# Side-chain swaps in a nanobody against a predicted bacterial endonuclease

The target is a predicted bacterial endonuclease distantly related to archaeal Holliday junction resolvase, or possibly one domain of it.

Target sequence: MSNFELQEKAVKAATRFIERKGYELLEAGWTSPEGTRIDLVANDEDTLVFIDVTATEYGEGGFEGGKVKRSDLEIAAASWLAGNSPDGEIQVRFDIIDMLVVSADRALLRHHINAFSCGVE

Starting nanobody, numbered sequentially along the chain: QVQLVESGGGLVRTGGSLRLSCAASGSISRILTMKWYRQAPGLQREWIATIFRSGTPWYASSVEGRFTGSRENEETVYLYLNNLEPEDTAVYYCEVRDFPNFRKYWGQGTQVTVSS

Computed backbone of the complex, before any changes:
């Protein structure tokens, strides 16, 4: 499976996971003007959540953690907010969803809530 | 006042095609995603497509390959229905949520009827 196909499946699986947790999906696969990709933007009650999704095939070294540098994700999130948020304050959070793909229809998933400190003001 | 208007439904034969549209108007702060649902008589409402602000569409497996979603702008999306079958007969609804309050808005729906 190509890296693109693996990532695409991972993002869709992560979406189903967060929707089961009650998040509302707002954006998928958004690329900032600087070239940084945000895999998912979702709402968790009062909090806007920017999510980096990683996927690795089993046997390639296990869970990888996030694939985007914290500072790059924060800049991309600020760009997304500037283009989408009306006036006012909104709480933001940065999460990582790690997936380890075991077979064609099985994956292990870890959700790292608030994996980066909130630096966006 | 917020208003969603679906249009483009009608009566078609099996194998036919239709284009549905959904247009939002009124005092909506920001629209990020627009979703398509359908409800056949006696059944529960079924999600069929999501169109993100970017224009990227995601589909339910039941319609993937036959339906195509697109987005003209923040307030307007289309759903192209191809290779229609009698089981596609339903009222088709558009849903939006405003941002950042996430208040849900529905249109009144547009009827699609597929005859054999």
């Amino acid at each position: 499976m190509s890296n693109f196909e693996l990532q695409e499946k991972a993002v869709k699986a992560a979406t189903r996971f967060i929707e089961r947790k009650g998040y509302e999906l707002l954006e998928a696969g958004w690329t900032s003007p600087e070239g940084t990709r945000i895999d998912l933007v979702a709402n968790d009650e009062d909090t806007l959540v920017f999510i980096d999704v990683t996927a690795t095939e089993y046997g390639e070294g296990g869970f990888e953690g996030g694939k985007v540098k914290r500072s790059d994700l924060e800049i991309a999130a600020a760009s997304w907010l500037a283009g989408n948020s009306p006036d006012g304050e909104i709480q933001v959070r940065f999460d990582i969803i790690d997936m380890l793909v075991v077979s064609a229809d099985r994956a292990l998933l870890r959700h790292h809530i608030n994996a980066f400190s909130c630096g966006v003001e | 006042q917020v208003q969603l208007v679906e249009s483009g439904g009608g009566l078609v034969r099996t194998g036919g095609s239709l284009r549905l549209s959904c247009a939002a108007s009124g005092s909506i702060s920001r629209i990020l995603t627009m979703k398509w649902y359908r409800q056949a008589p006696g059944l529960q409402r079924e999600w069929i497509a999501t169109i993100f602000r970017s224009g990227t569409p995601w589909y339910a497996s039941s319609v993937e390959g036959r339906f195509t979603g697109s987005r003209e702008n923040e307030e307007t999306v289309y759903l192209y229905l191809n290779n229609l079958e009698p089981e596609d007969t339903a009222v088709y609804y558009c849903e939006v949520r405003d941002f950042p309050n996430f208040r849900k808005y529905w249109g009144q729906g547009t009827q699609v009827t597929v005859s054999s």

All structures described here, and every gain, loss or lack of change in binding, are computed rather than measured.

## 1. Candidate F52->Y

Predicted affinity decreases with F52->Y in the binder's CDR2. In the reference, here the starting design, F52 lies against the target strand formed by L25, L26, E27 and A28. The tyrosine variant cannot be placed on the target with confidence, which suggests that this site has little room, or no polar partner, for an added hydroxyl. The reference is kept.

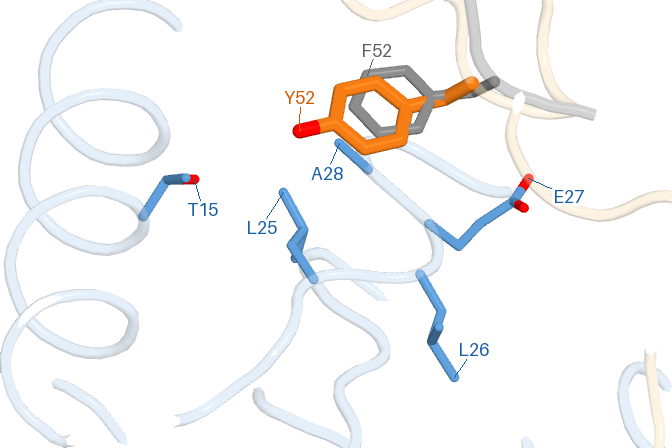
F52->Y beside target T15 and L25 to A28, with the old side chain in gray, the new one in orange and target residues in blue. Dashes in these pictures mark polar contacts in a single prediction; some don't hold up in repeat predictions, and the text doesn't count them.

## 2. Candidate F52->N/F99->N

The double swap F52->N/F99->N has a negative predicted effect. Besides the ring at 52, it removes the CDR3 phenylalanine that contacts target L48, W80, N84, P86 and I90. No reliable binding mode emerges. Small polar amides are probably poor substitutes on these largely nonpolar surfaces, although the loss cannot be divided between the two positions. Both phenylalanines stay.

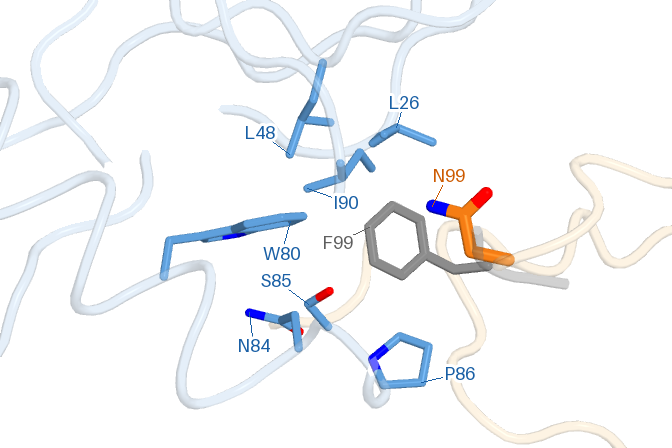
F99->N, with the variant laid onto the earlier design's pose, near target L48, W80, N84, P86 and I90.

## 3. Candidate T33->N

Predicted binding is improved by T33->N in CDR1. The threonine rests against target L26, whereas the asparagine forms a hydrogen bond with the backbone of L25. An amide is well suited to pairing with the exposed backbone groups of a strand, and this plausibly outweighs the lost packing. The candidate becomes the reference.

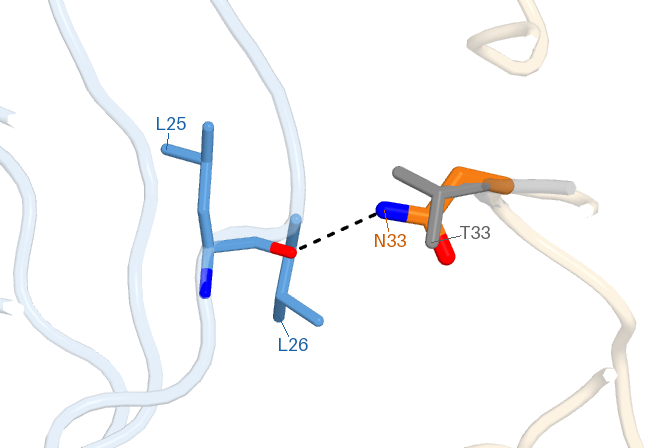
T33->N next to target L25 and L26.

## 4. Candidate F102->L

With F102->L in CDR3, predicted affinity increases. The phenylalanine touches target L26 and N43, and the leucine retains only the N43 contact. Binder R30 also stops packing against target N84. A smaller nonpolar side chain may fit more easily here, but the contacts alone do not explain the gain. L102 is carried forward.

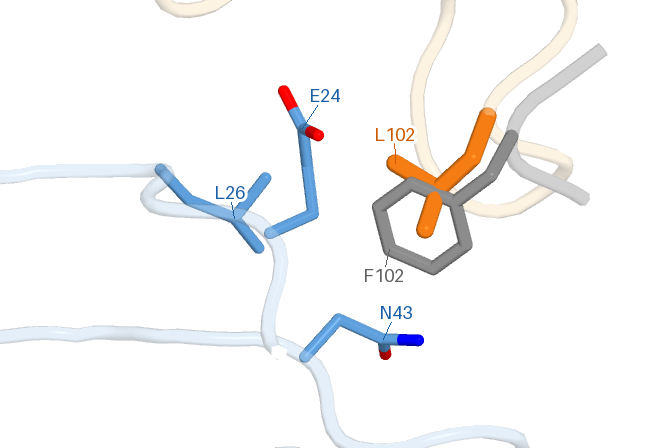
F102->L among target E24, L26 and N43.

## 5. Candidate F99->L

Predicted affinity decreases sharply for F99->L. In the reference, this CDR3 ring reaches target L26, L48, W80, N84 and P86, and with leucine the placement of the binder becomes uncertain. Since leucine is also hydrophobic, the size and flat face of the ring appear to matter in addition to its nonpolar character. F99 is retained.

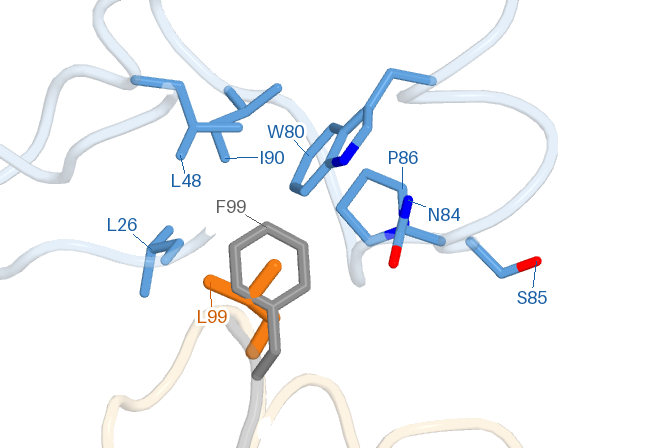
F99->L with target L26, L48, W80, N84, P86 and I90 around it.

## 6. Candidate M34->T/P57->T

The predicted effect of M34->T/P57->T is positive. Neither position, in CDR1 and CDR2 respectively, makes a persistent target contact before or after the swap, but the surrounding interactions shift. Binder N33 moves its hydrogen bond from the backbone of target L25 to that of L26, and binder S54 gains hydrogen bonds to target E27 through both backbone and side chain. Binder K35 loses a salt bridge to target E24, and binder R53 a hydrogen bond to target N84.

The swaps may act indirectly, letting the loops settle differently along the target strand. Neither can be credited alone, and both enter the reference.

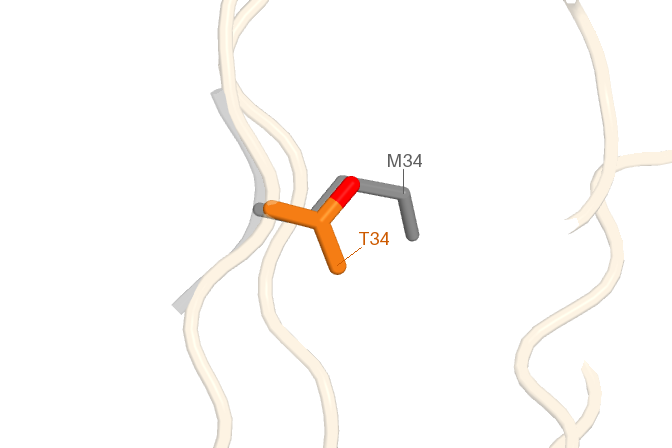
M34->T, with no target residue close enough to be drawn.

## 7. Candidate R53->Y

For R53->Y in CDR2, predicted affinity increases. The arginine only grazes target E27, G83 and N84, while the tyrosine packs against target W30. Replacing a flexible, poorly engaged charge with an aromatic contact is a likely source of the gain.

Elsewhere, binder R30 gains a hydrogen bond to the backbone of target W80, binder R97 meets target L26, and binder K104 forms a salt bridge with target E24. Binder F99 loses contact with target L48. This candidate is the new reference.

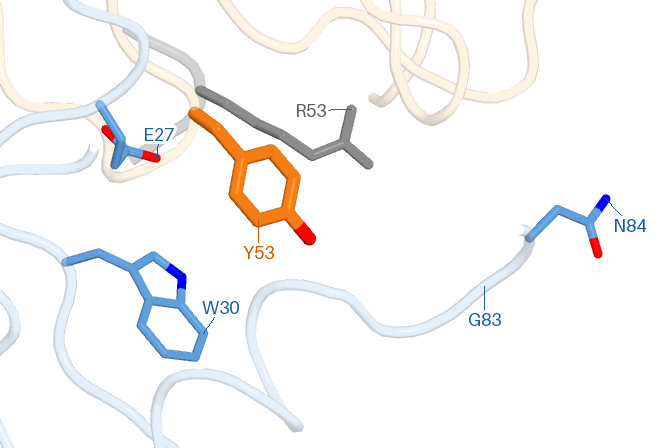
R53->Y near target E27, W30, G83 and N84.

## 8. Candidate F52->G

Predicted binding is greatly reduced by F52->G. Glycine removes the whole side chain that covers target L25 to A28, and the model finds no convincing arrangement of the complex. Lost packing is the simplest explanation, and added flexibility in CDR2 could contribute. The swap is discarded.

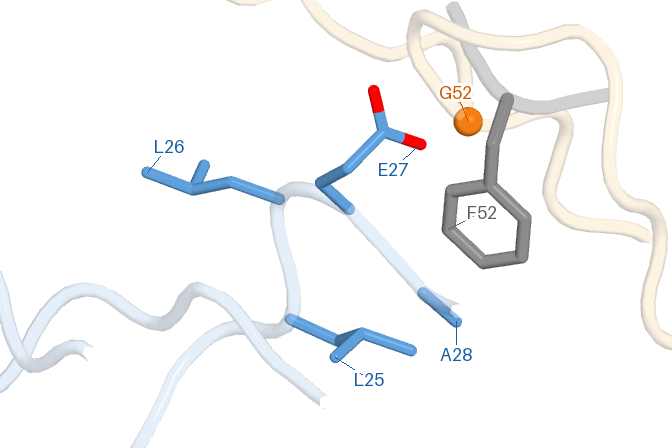
F52->G opposite target L25, L26, E27 and A28.

## 9. Candidate Y53->I/L102->V

Y53->I/L102->V has a strongly negative predicted effect. Binder I53 gives up the tyrosine's packing on target W30 and merely brushes E27 and N84. Binder L102, which in the current reference lies on target L26, becomes a valine touching N43 instead.

Binder R30 shifts from the backbone of target W80 to G83 and N84, F99 exchanges target L81 for L48, and R97 leaves target L26. The shorter, beta-branched side chains may be unable to reach the surfaces their predecessors cover, though their separate effects are unknown. The reference stands.

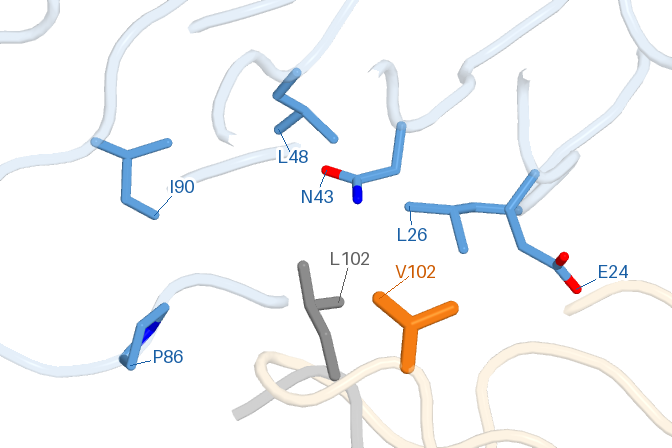
L102->V near target E24, L26, N43, L48, P86 and I90.

## 10. Candidate N33->E

Predicted binding is essentially unchanged by N33->E. The asparagine's hydrogen bond to the backbone of target L26 gives way to glutamate packing against the same residue, and binder L102 loses its L26 contact. That hydrogen bond therefore seems replaceable, despite the earlier advantage of asparagine over threonine. The reference keeps N33.

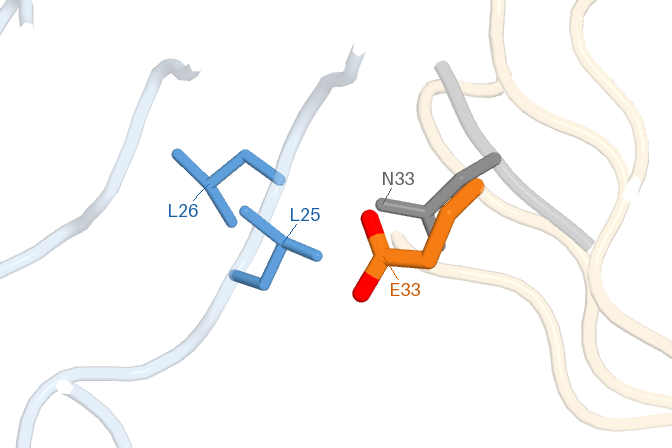
N33->E beside target L25 and L26.

## 11. Candidate N33->M/K104->M

Predicted affinity decreases when N33->M/K104->M is introduced. Binder M33 packs on target L26 without the backbone hydrogen bond, and M104 in CDR3 hardly reaches target E24, the lysine's salt-bridge partner. Binder R30 also loses its bond to target W80, and R97 its contact with target L26. The combined loss of polar interactions may be responsible, but neither methionine is tested alone. Neither is adopted.

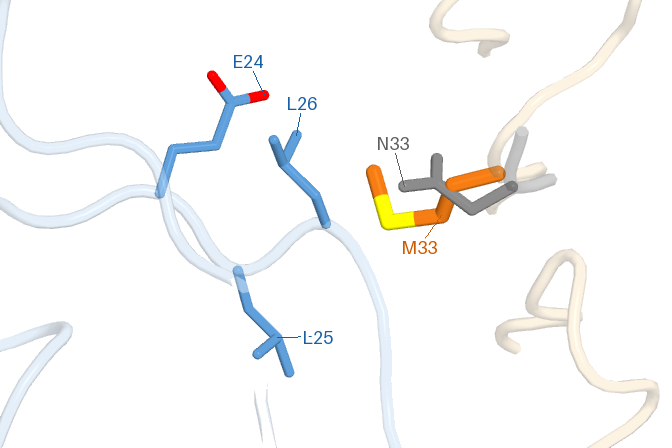
N33->M alongside target E24, L25 and L26.

## 12. Candidate S54->R/L102->Y

A large decrease in predicted affinity follows S54->R/L102->Y. Binder S54 is closely engaged in the reference, hydrogen bonding to target E27 and the backbone of A28 while touching W30, and binder L102 rests on target L26. The variant yields no dependable pose. Arginine could in principle pair with E27, but may be too bulky for the serine's place, and tyrosine may crowd position 102. Either could account for the result, and both are dropped.

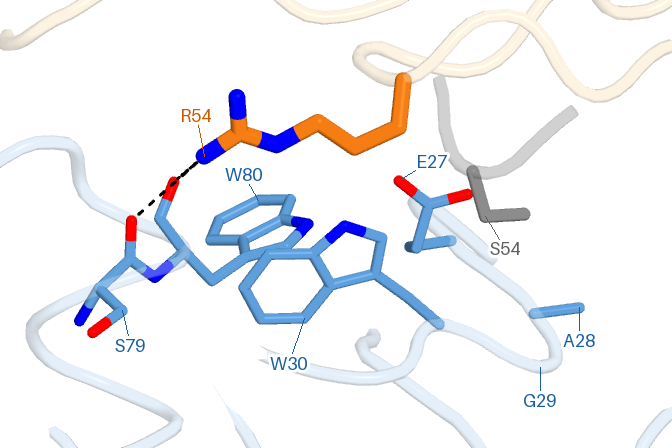
S54->R near target E27, A28, G29, W30, S79 and W80.

## 13. Candidate P100->A

The predicted effect of P100->A in CDR3 is about neutral. The proline makes only glancing contact with target P86, and the alanine similarly skims N84 to D87. Binder R30 loses its hydrogen bond to target W80 and F99 its contact with target L81, at no evident net cost. Position 100 appears peripheral, and the reference retains its proline.

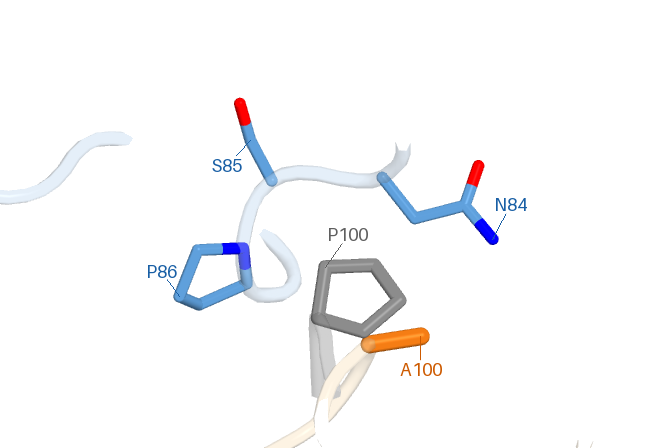
P100->A next to target N84, S85 and P86.

## 14. Candidate K104->H

K104->H leaves predicted binding about the same. The shorter, mostly uncharged histidine scarcely contacts target E24, so the lysine's salt bridge disappears, as does the packing of binder R97 on target L26. The bridge seems to add little, perhaps because R97 also pairs with E24. K104 remains in the reference.

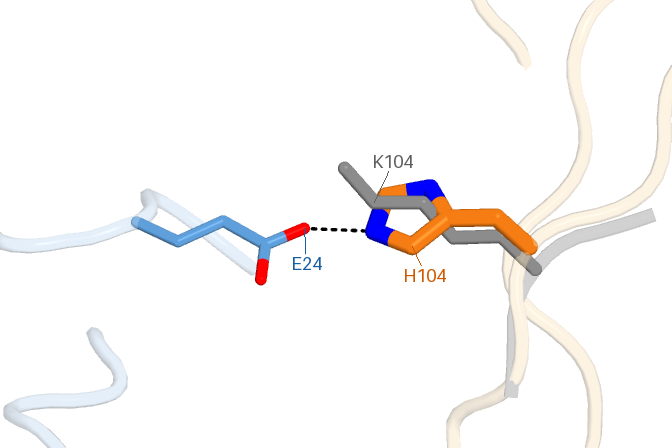
K104->H facing target E24.

## 15. Candidate R97->Y/F99->I

Predicted binding is reduced with R97->Y/F99->I, both in CDR3. Binder Y97 packs against target E24 and L26 but cannot reproduce the arginine's salt bridge. Binder I99 touches target N84 and P86, leaving the helical W80 and L81 that the phenylalanine covers.

Binder K35 regains its salt bridge to target E24, N33 bonds to the backbone of target L25, R30 switches from target W80 to G83, and L102 leaves target L26. The decrease agrees with a preference for a ring at 99, although the lost charge at 97 may share the blame. The reference is unchanged.

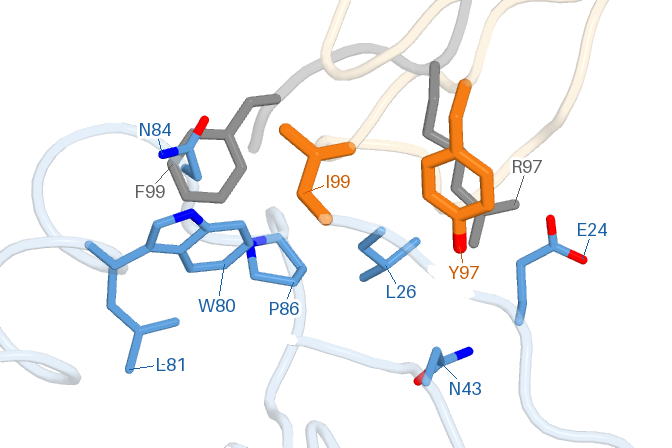
R97->Y/F99->I among target E24, L26, N43, W80, L81, N84 and P86.

## 16. Candidate F52->Y/W58->V

For F52->Y/W58->V, the predicted effect is strongly negative. Binder W58 in CDR2 spans target V11, K12 and T15 on a helix and L25 and A28 on the strand where F52 also lies. The variant has no well-defined position on the target. Tyrosine at 52 is already unfavorable in the starting design, and valine probably adds to the loss because it is too small to bridge helix and strand. Both swaps are set aside.

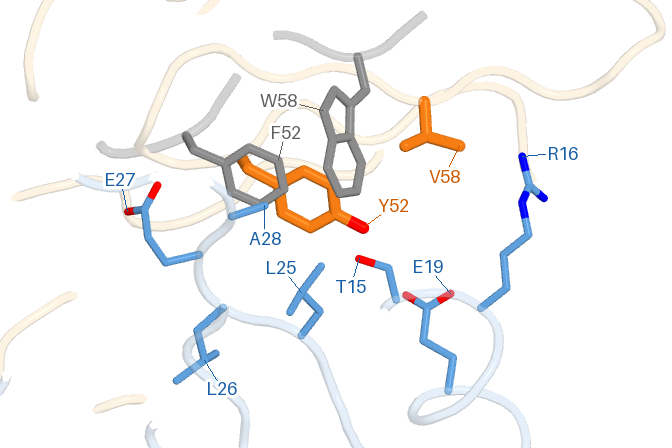
F52->Y/W58->V near target T15, R16, E19 and L25 to A28.

## 17. Candidate F52->L

Predicted affinity decreases steeply with F52->L. Leucine keeps the nonpolar character of the side chain covering target L25 to A28, yet the complex is no longer modelled with confidence. Together with the tyrosine and glycine results, this points to a close shape match between the strand and an unsubstituted phenyl ring. F52 stays.

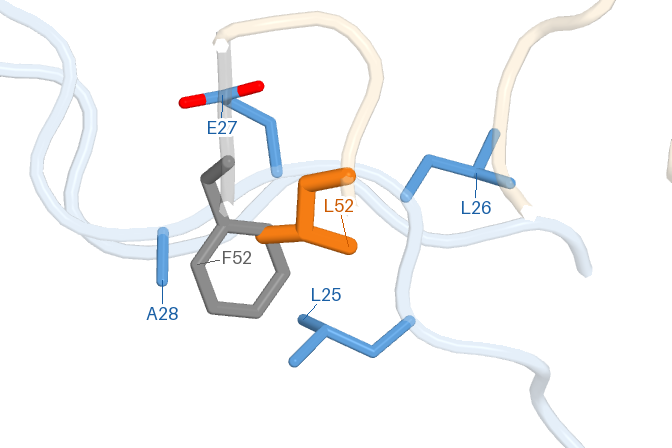
F52->L against target L25, L26, E27 and A28.

## The best design and what the target favors

The best design is candidate 7, which carries T33->N/M34->T/R53->Y/P57->T/F102->L. Its predicted binding is greatly improved over the start, and its interface is modelled with confidence.

Final nanobody: QVQLVESGGGLVRTGGSLRLSCAASGSISRILNTKWYRQAPGLQREWIATIFYSGTTWYASSVEGRFTGSRENEETVYLYLNNLEPEDTAVYYCEVRDFPNLRKYWGQGTQVTVSS

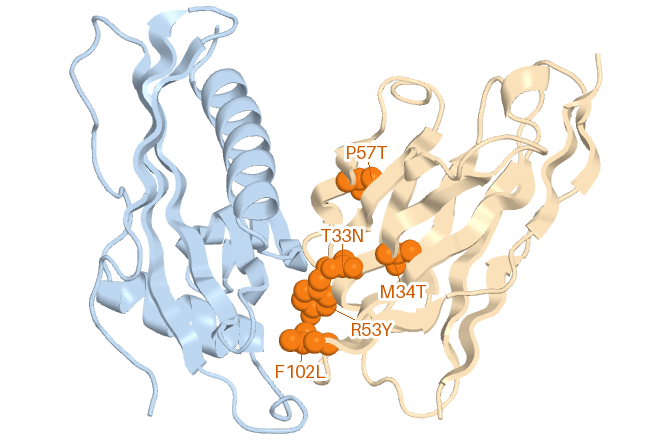
The whole final complex, with the target in pale blue, the binder in pale orange and side chains that differ from the start as orange spheres.

The predictions favor a binder that covers the target strand from E24 to W30 and reaches the neighboring helices with aromatic side chains. The clearest preferences are for phenylalanine at binder 52, over target L25 to A28, and at binder 99, against target W80 and L81. Tyrosine at 53 suits target W30. Binder W58 links the strand to target V11, K12 and T15, though its importance is inferred from its contacts and a double swap. Leucine is preferred to phenylalanine at 102, which joins binder L32 on target L26.

Polar groups complement this packing. The favored design has asparagine at 33 and a small serine at 54 bonding to the strand, T56 bonding to the backbone of target A28, and R97 pairing with target E24. Threonines at 34 and 57 help as a pair, apparently indirectly. Glutamate at 33, alanine at 100 and histidine at 104 are each tolerated without predicted gain.

The predictions chiefly argue against aliphatic replacements for the rings at 52 and 99, and against removing the ring at 52 or adding a hydroxyl to it. On the weaker evidence of paired swaps, they also disfavor beta-branched residues at 53, 58 and 102, added bulk at 54 and 102, and methionines at 33 and 104 together.